The target is a stress-response A/B barrel domain-containing protein from Pseudomonadota. Its binding site combines a helix with neighbouring loops and a strand, and the binder is a nanobody.

Target sequence: MRKASTAVFVASFAALAAAQAAPNVNMTVAETLKSELARMGPESFTSPDFKPGMVRHIVLFRYKDGTTEAQRAEIRQRFVALAEEARRGGQPYIVSIETGRQTSGEGVDRGFEEAFVVTFRSEGDRNYYVGTPIVTDPKFVDTAHQGFKEFVGPFLAQDNGVLVFDFAVDGGAEAH

Starting nanobody: EVQLVESGGGLVQAGGSLRLSCVASGIISRPYMLAWYRQPPGNERDWVATIFVGNAKYADSVKGRFTVSRDNAKNTLYLQMNSLEPEDTATYYCWDMTLFIWGQGTLVTVSS

Predicted structure:
């Protein structure tokens, strides 16, 4: 009677270890962020020191029909004001918020009308600003951003009124 | 496909009570930031209340009369409305503040 089961277990263990080393290749951004949060805890994950470097948080809005220019101007004013109103430990942490209206004529804008680019000094600051669904501990989430969402919600198109794209600036050049 | 479905609206006498429900379905297994809004006939949609994890916030016009709560096991947000007044007549909407998704609304009519 030959028992090759021990050799199969050894090979299975090595294959399992290799598979565990490979899951990062197949993980979504959200899964990666949740894994980092679980490993570090929310204080470290939202720290200004977590992954320092410029991070762009891009937000595109599509408004519901009938949203007036005065309402759009107030939305822009309030969004930009978050650069001063969003604070942690009493200090502003947002580097800048830039805004502009859609001027592309290419026909691939998907109806998005205005853009906002929020710049942070680290992924930790971005994680604090964004909060849910990744960071759910209220101690580590920005409340000024929450208040802005409460204000802007009724003006956004009911279906697909927001698009978000985040990136860390890698290998880019900055001009002075 | 993510949906929010409001229910529990109807006709009620002034001074009465109603409880509205908002059931989240689809990829939202744990809605974190949910809000109630209301749209009176012929008017804009107004913020009523927000719940974030365990913290609730209310518009001044409803404080002390309305209570928001959630049942995470059922993915359901509730709005308990007490001491209703004719001015509370509106279509009530649920909104997921994380995904920017609205429900279809439920009508509440408060008669004098």
């Amino acid at each position: 009677m030959r028992k090759a089961s021990t050799a199969v277990f050894v090979a299975s263990f090595a294959a399992l270890a290799a598979a565990q080393a490979a899951p990062n290749v197949n993980m979504t951004v959200a899964e990666t962020l949740k894994s980092e949060l679980a490993r570090m805890g929310p204080e470290s994950f939202t720290s200004p020191d977590f992954k320092p470097g410029m991070v762009r948080h891009i937000v595109l809005f599509r408004y519901k029909d009938g949203t007036t220019e005065a309402q759009r101007a107030e939305i822009r004013q309030r969004f930009v004001a978050l650069a001063e109103e969003a604070r942690r430990g009493g200090q502003p942490y947002i580097v800048s918020i830039e805004t502009g209206r859609q001027t592309s004529g290419e026909g691939v804008d998907r109806g998005f009308e205005e853009a906002f680019v929020v710049t942070f000094r680290s992924e930790g600051d971005r994680n604090y600003y964004v909060g849910t669904p990744i960071v759910t501990d209220p101690k580590f989430v920005d409340t000024a951003h929450q208040g802005f969402k409460e204000f802007v919600g009724p003006f956004l198109a009911q279906d697909n009124g927001v698009l978000v794209f985040d990136f860390a600036v890698d290998g880019g050049a900055e001009a002075h | 496909e993510v949906q929010l479905v409001e229910s529990g609206g109807g006709l009620v006498q002034a001074g009465g009570s109603l409880r509205l429900s908002c059931v989240a379905s689809g990829i939202i297994s744990r809605p974190y930031m949910l809000a109630w809004y209301r749209q009176p006939p012929g008017n804009e949609r107004d913020w009523v209340a927000t719940i974030f994890v365990g913290n609730a916030k209310y518009a001044d016009s409803v404080k002390g009369r309305f209570t928001v709560s959630r049942d995470n096991a059922k993915n359901t947000l509730y709005l308990q409305m007490n001491s209703l007044e004719p001015e509370d007549t509106a279509t009530y909407y649920c909104w997921d503040m994380t995904l920017f998704i609205w429900g279809q609304g439920t009508l509440v009519t408060v008669s004098s």

Numbering is sequential along each chain and follows no antibody scheme. Swaps are always in the binder, and the residues they contact are the target's. All structures and binding effects here are inferred by computation, not observed.

## Step 1: Thr50→Glu, Phe52→Ala, Phe100→Tyr

In the starting binder, Thr50 hydrogen-bonds to the target's Glu150, Phe52 rests on Thr132, Pro138 and Val141, and Phe100 lies against Lys149, Leu156 and Val162. With these swaps, the complex is predicted to be far less stable. No reliable pose emerges, though Glu50 might repel Glu150 and Ala52 gives up hydrophobic surface.

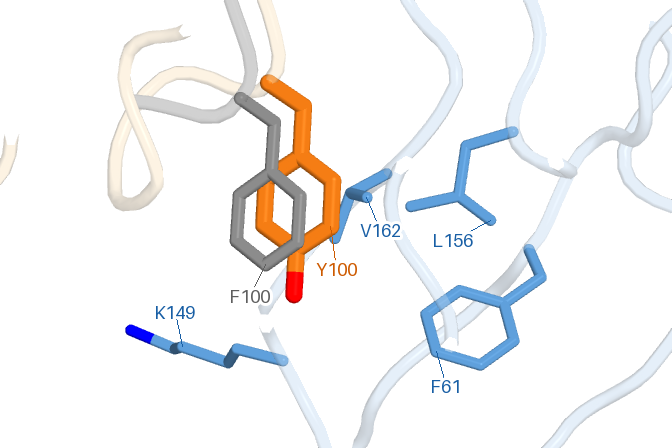
Phe100→Tyr, laid onto the earlier pose near the target's Lys149, Leu156 and Val162, with the old side chain gray, the new one orange and target residues blue. In every panel, a dashed line is a polar contact in that particular model; the text counts only contacts that most of the models share.

## Step 2: Thr98→Asp

Thr98, in CDR3, hydrogen-bonds to Thr132 and touches Pro133. This swap strengthens predicted binding, giving a new running best. Asp98 keeps both contacts and adds a salt bridge to Lys149, the likely source of the gain.

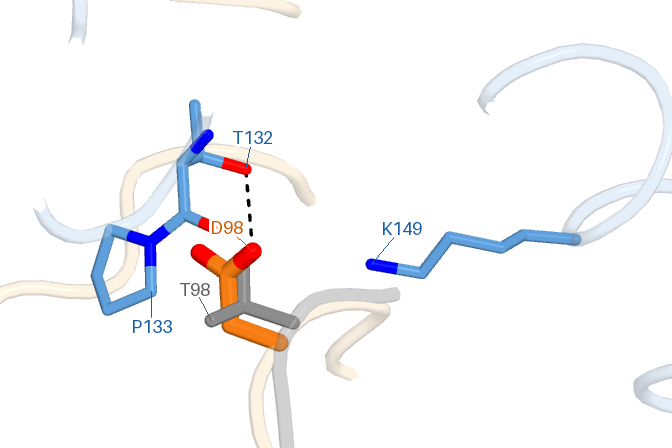
Thr98→Asp with the target's Thr132, Pro133 and Lys149.

## Step 3: Tyr32→Leu, Asn55→Ser, Asp98→Phe

Tyr32, in CDR1, covers Thr132, Pro133 and Thr136, Asn55 grazes Pro138, and Asp98 links Thr132 and Lys149. Predicted affinity turns out far lower, and the running best stands. The variant cannot be placed confidently, but phenylalanine can supply neither of Asp98's polar bonds.

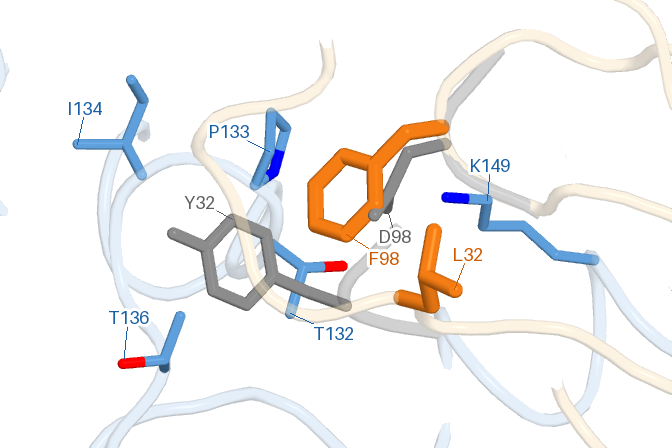
Asp98→Phe and Tyr32→Leu, laid onto the earlier pose near the target's Thr132, Pro133, Thr136 and Lys149.

## Step 4: Ser29→Leu, Lys57→Arg, Phe100→Tyr

Ser29 has no lasting contact, Lys57 in CDR2 pairs with Glu150, and Phe100 meets Lys149, Leu156 and Val162. After these swaps, computed affinity is higher, and all three are carried forward. The contacts are unchanged and leave the gain unexplained, although both interface swaps conserve their chemistry: a positive charge and an aromatic ring.

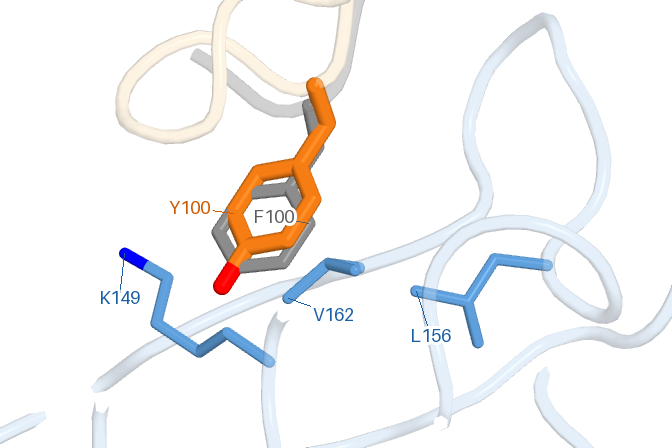
Phe100→Tyr with the target's Lys149, Leu156 and Val162.

## Step 5: Met33→Ala, Phe52→Leu, Asn55→Leu

Met33 touches Thr132 and Gln146, Phe52 spans Thr132, Thr136, Pro138 and Val141, and Asn55 brushes Pro138. Assuming the binder acquires these swaps, the modelled complex is about as stable as before, so none is kept. Ala33 only skims Thr132 and Leu52 retains that partner alone, while Leu55 settles on Pro138, perhaps compensating.

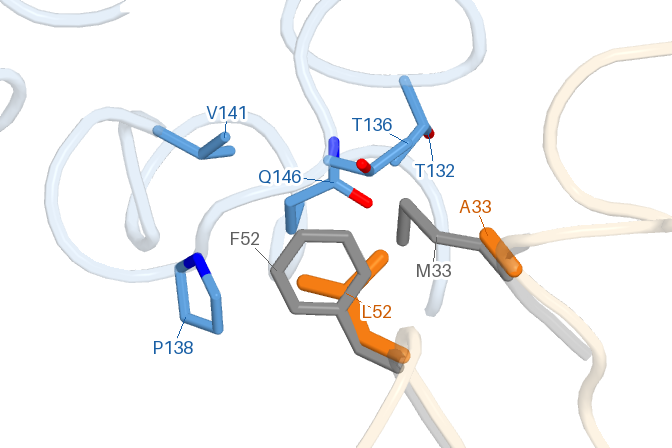
Phe52→Leu and Met33→Ala with the target's Thr132, Pro138, Val141 and Gln146.

## Step 6: Tyr32→His, Phe52→Leu, Val53→Gly

Tyr32 and Phe52 both lie on the target's loop from Thr132 onward, and Val53 touches Thr136. Together the swaps strengthen predicted binding and join the running best. His32 just reaches Pro133, Leu52 holds Thr132, Thr136 and Pro138, and Gly53 has no steady partner. Contacts shrink, so they do not explain the gain.

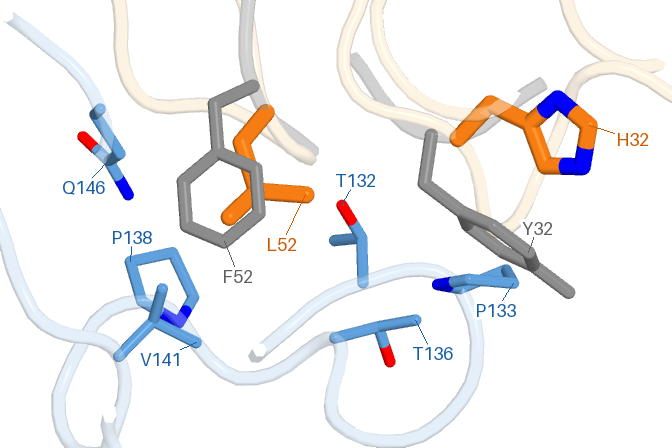
Phe52→Leu and Tyr32→His with the target's Thr132, Pro133, Thr136 and Pro138.

## Step 7: Pro31→Asp, Met33→Ala, Asn55→Asp

Pro31 rests on Pro133, Met33 on Thr132 and Gln146, and Asn55 on Pro138. Computed affinity turns out higher, making this the running best. Asp31 adds Thr136, Ala33 keeps only Thr132, Asp55 stays on Pro138, and the binder's Leu52 gains Val141 and Gln146. Alanine may make room for the leucine, though that pair does not gain these contacts in step 5, and no swap is isolated here.

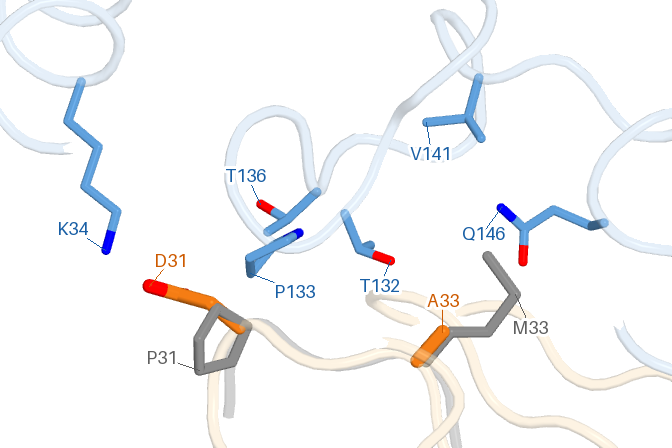
Pro31→Asp and Met33→Ala with the target's Thr132, Pro133, Thr136 and Gln146.

## Step 8: Leu52→Ile, Asp98→Tyr, Tyr100→Glu

Leu52 sits among Thr132, Pro138, Val141 and Gln146, Asp98 bonds to Thr132 and Lys149, and Tyr100 covers Lys149, Leu156 and Val162. After these swaps, expected affinity is far lower, and they are dropped. No dependable pose is found. Removing the salt bridge and putting a charge against hydrophobic residues could both contribute.

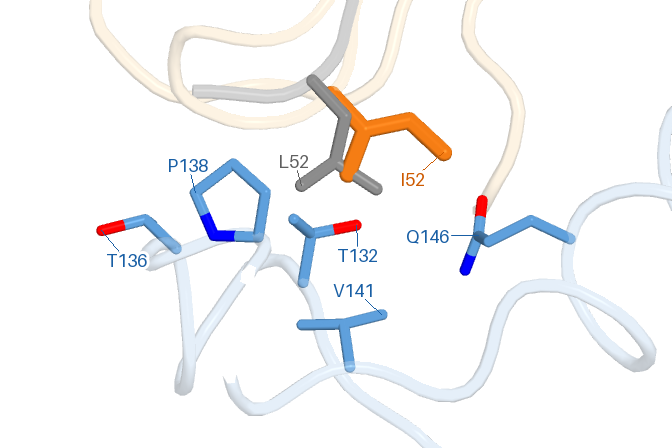
Leu52→Ile, laid onto the earlier pose near the target's Thr132, Pro138, Val141 and Gln146.

## Step 9: Ala33→Leu

Ala33 contacts only Thr132. With leucine there, the complex is predicted to be less stable, so alanine stays. Leu33 reaches Gln146, but the binder's Leu52 loses Val141 and Gln146, and its Asp31 loses Pro133. The larger side chain seems to gain its contact at its neighbours' expense.

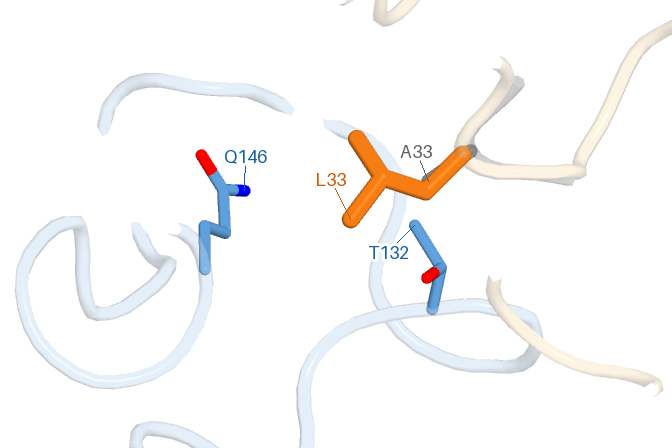
Ala33→Leu with the target's Thr132 and Gln146.

## Step 10: Asp31→Glu, Thr50→Val, Arg57→Tyr

Asp31 lies on Pro133 and Thr136, while Thr50 and Arg57 both bond to Glu150. These swaps greatly weaken predicted binding and are discarded. Glu31 forms a salt bridge with the target's Lys34, but Val50 merely touches Glu150 and Tyr57 lets go. Stripping that carboxylate of both polar partners probably outweighs the new pairing.

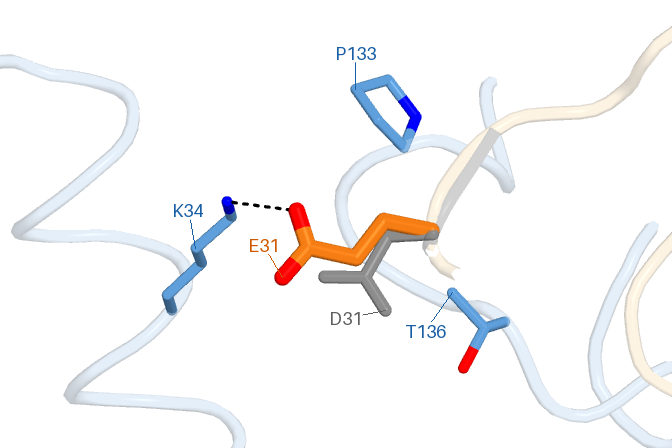
Asp31→Glu with the target's Lys34, Pro133 and Thr136.

## Step 11: Gly53→Asp, Gly54→His, Arg57→His

Both glycines graze Pro138, Gly53 also skims Thr136, and Arg57 pairs with Glu150. Modelled affinity turns out about the same, leaving the running best in place. Asp53 rests on Pro138, His54 finds no steady partner, and the binder's Asp31 pairs with the target's Lys34. His57 hydrogen-bonds to Glu150, which may partly replace arginine's salt bridge.

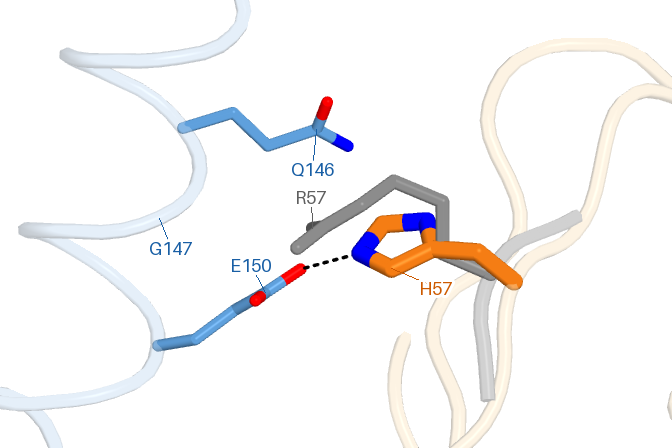
Arg57→His with the target's Gln146, Gly147 and Glu150.

## Step 12: Asp31→Tyr, Ala33→Pro, Leu52→Trp

Asp31 touches Pro133 and Thr136, Ala33 touches Thr132, and Leu52 reaches Thr132, Pro138, Val141 and Gln146. After these swaps, predicted affinity is far lower, and none is retained. Trp52 adds Thr136 and Pro33 keeps Thr132, but Tyr31 only brushes Thr136. The binder's Asp55 loses Pro138 and its Tyr100 loses Lys149, suggesting that added bulk or proline's rigidity shifts the fit.

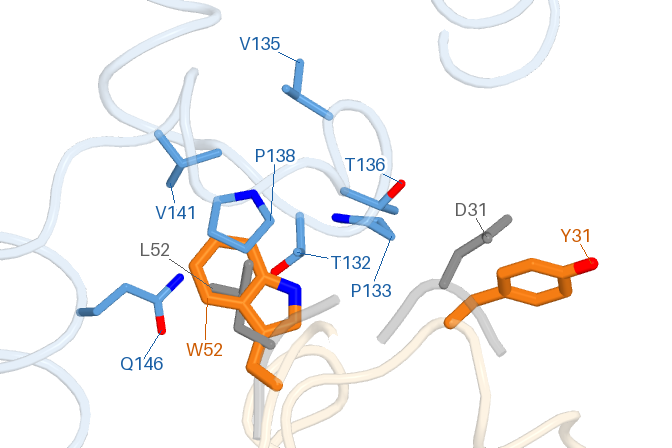
Leu52→Trp and Asp31→Tyr with the target's Thr132, Pro133, Thr136, Pro138 and Val141.

## Step 13: Asp31→Ser, Met97→Glu, Tyr100→Trp

Asp31 meets Pro133 and Thr136, Met97 lies against Lys149 and bonds to it through the backbone, and Tyr100 covers Lys149, Leu156 and Val162. Given these swaps, the computed complex is less stable, and the running best holds. Ser31 loses Thr136, while Trp100 adds Val152 and Gly153. Glu97 keeps the backbone bond but sits close to Glu150, where repulsion is a plausible cost.

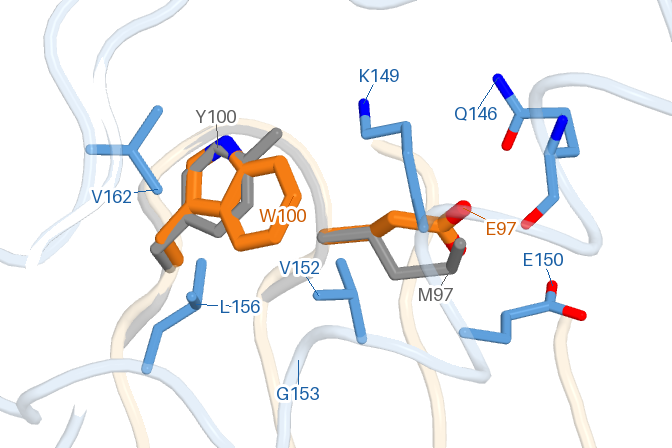
Tyr100→Trp and Met97→Glu with the target's Lys149, Glu150, Leu156 and Val162.

## Step 14: Gly53→Lys, Asp98→Glu, Tyr100→Gly

Gly53 skims Thr136 and Pro138, Asp98 bonds to Thr132 and Lys149, and Tyr100 lies over Lys149, Leu156 and Val162. The swaps sharply weaken modelled binding and are set aside. Lys53 touches Thr136, and Gly100 just grazes Gln158. Glu98 keeps the hydrogen bond but misses the salt bridge, so side-chain length appears to matter as well as charge. The missing ring probably adds to the loss.

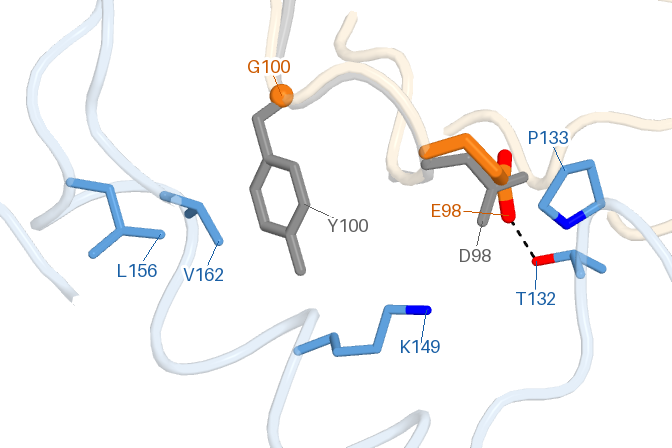
Asp98→Glu and Tyr100→Gly with the target's Thr132, Lys149, Leu156 and Val162.

## Step 15: Ala33→Tyr

Ala33 has Thr132 as its sole partner. Expected affinity following the swap turns out far lower, so alanine remains. Tyr33 reaches Gln146, while the binder's Leu52 loses Val141 and Gln146, and its Asp31 loses Pro133. This echoes step 9 with a larger residue and a larger penalty, which points to crowding.

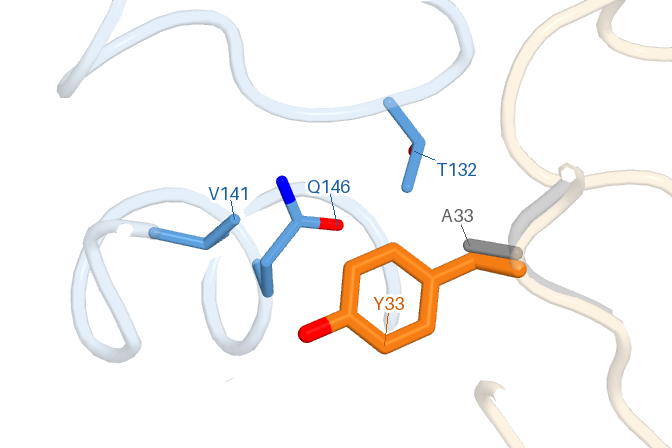
Ala33→Tyr with the target's Thr132, Val141 and Gln146.

## Step 16: Leu52→Tyr, Asp98→Thr, Tyr100→Asn

Leu52 nestles among Thr132, Pro138, Val141 and Gln146, while Asp98 and Tyr100 both engage Lys149. After these swaps, predicted affinity is far lower, and they are not kept. Tyr52 hydrogen-bonds to the backbone of Thr132 and Val135, and Asn100 to that of Ala157. However, Thr98 lacks the salt bridge and Asn100 loses Lys149 and Val162, costs the new bonds apparently cannot repay.

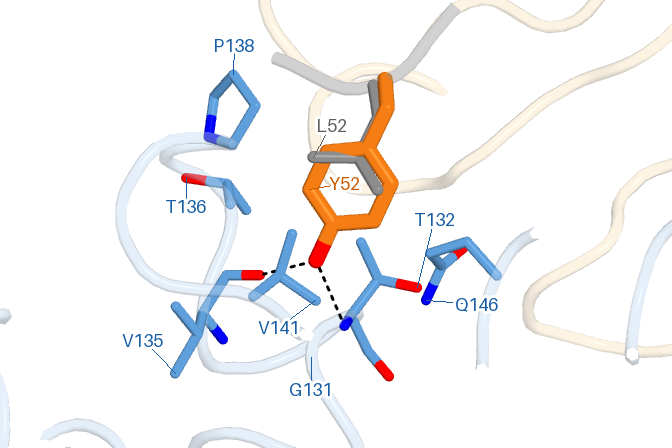
Leu52→Tyr with the target's Thr132, Val135, Pro138, Val141 and Gln146.

## What the target wants

The best design overall comes from step 7. It is predicted to bind far better than the start, with a confidently modelled interface.

Final nanobody: EVQLVESGGGLVQAGGSLRLSCVASGIILRDHALAWYRQPPGNERDWVATILGGDARYADSVKGRFTVSRDNAKNTLYLQMNSLEPEDTATYYCWDMDLYIWGQGTLVTVSS

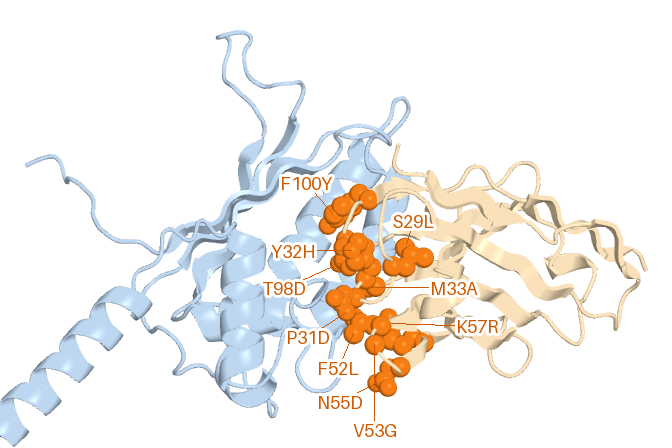
The whole final complex, with the target pale blue, the binder pale orange and side chains that differ from the start as orange spheres.

The predictions favor aspartate at binder position 98, linking the target's Thr132 and Lys149, and a small residue at 33, where alanine beats leucine and tyrosine. Both preferences rest on single swaps.

Combined swaps give less certain guidance. They favor hydrogen-bond donors facing Glu150, with threonine at 50 and arginine at 57. They also favor an aromatic ring such as tyrosine at 100, over Leu156 and Val162, and a medium-sized hydrophobic residue such as leucine at 52. The binder's Tyr37, Arg45, Trp47, Trp95 and Trp102, never varied, complete the interface along the target's helix from Lys149 to Pro154.

The predictions argue against bulk at 33, acidic residues at 50 or 97 beside Glu150, and losing the salt bridge at 98 or the ring at 100. An added contact is worth little if it displaces those around it.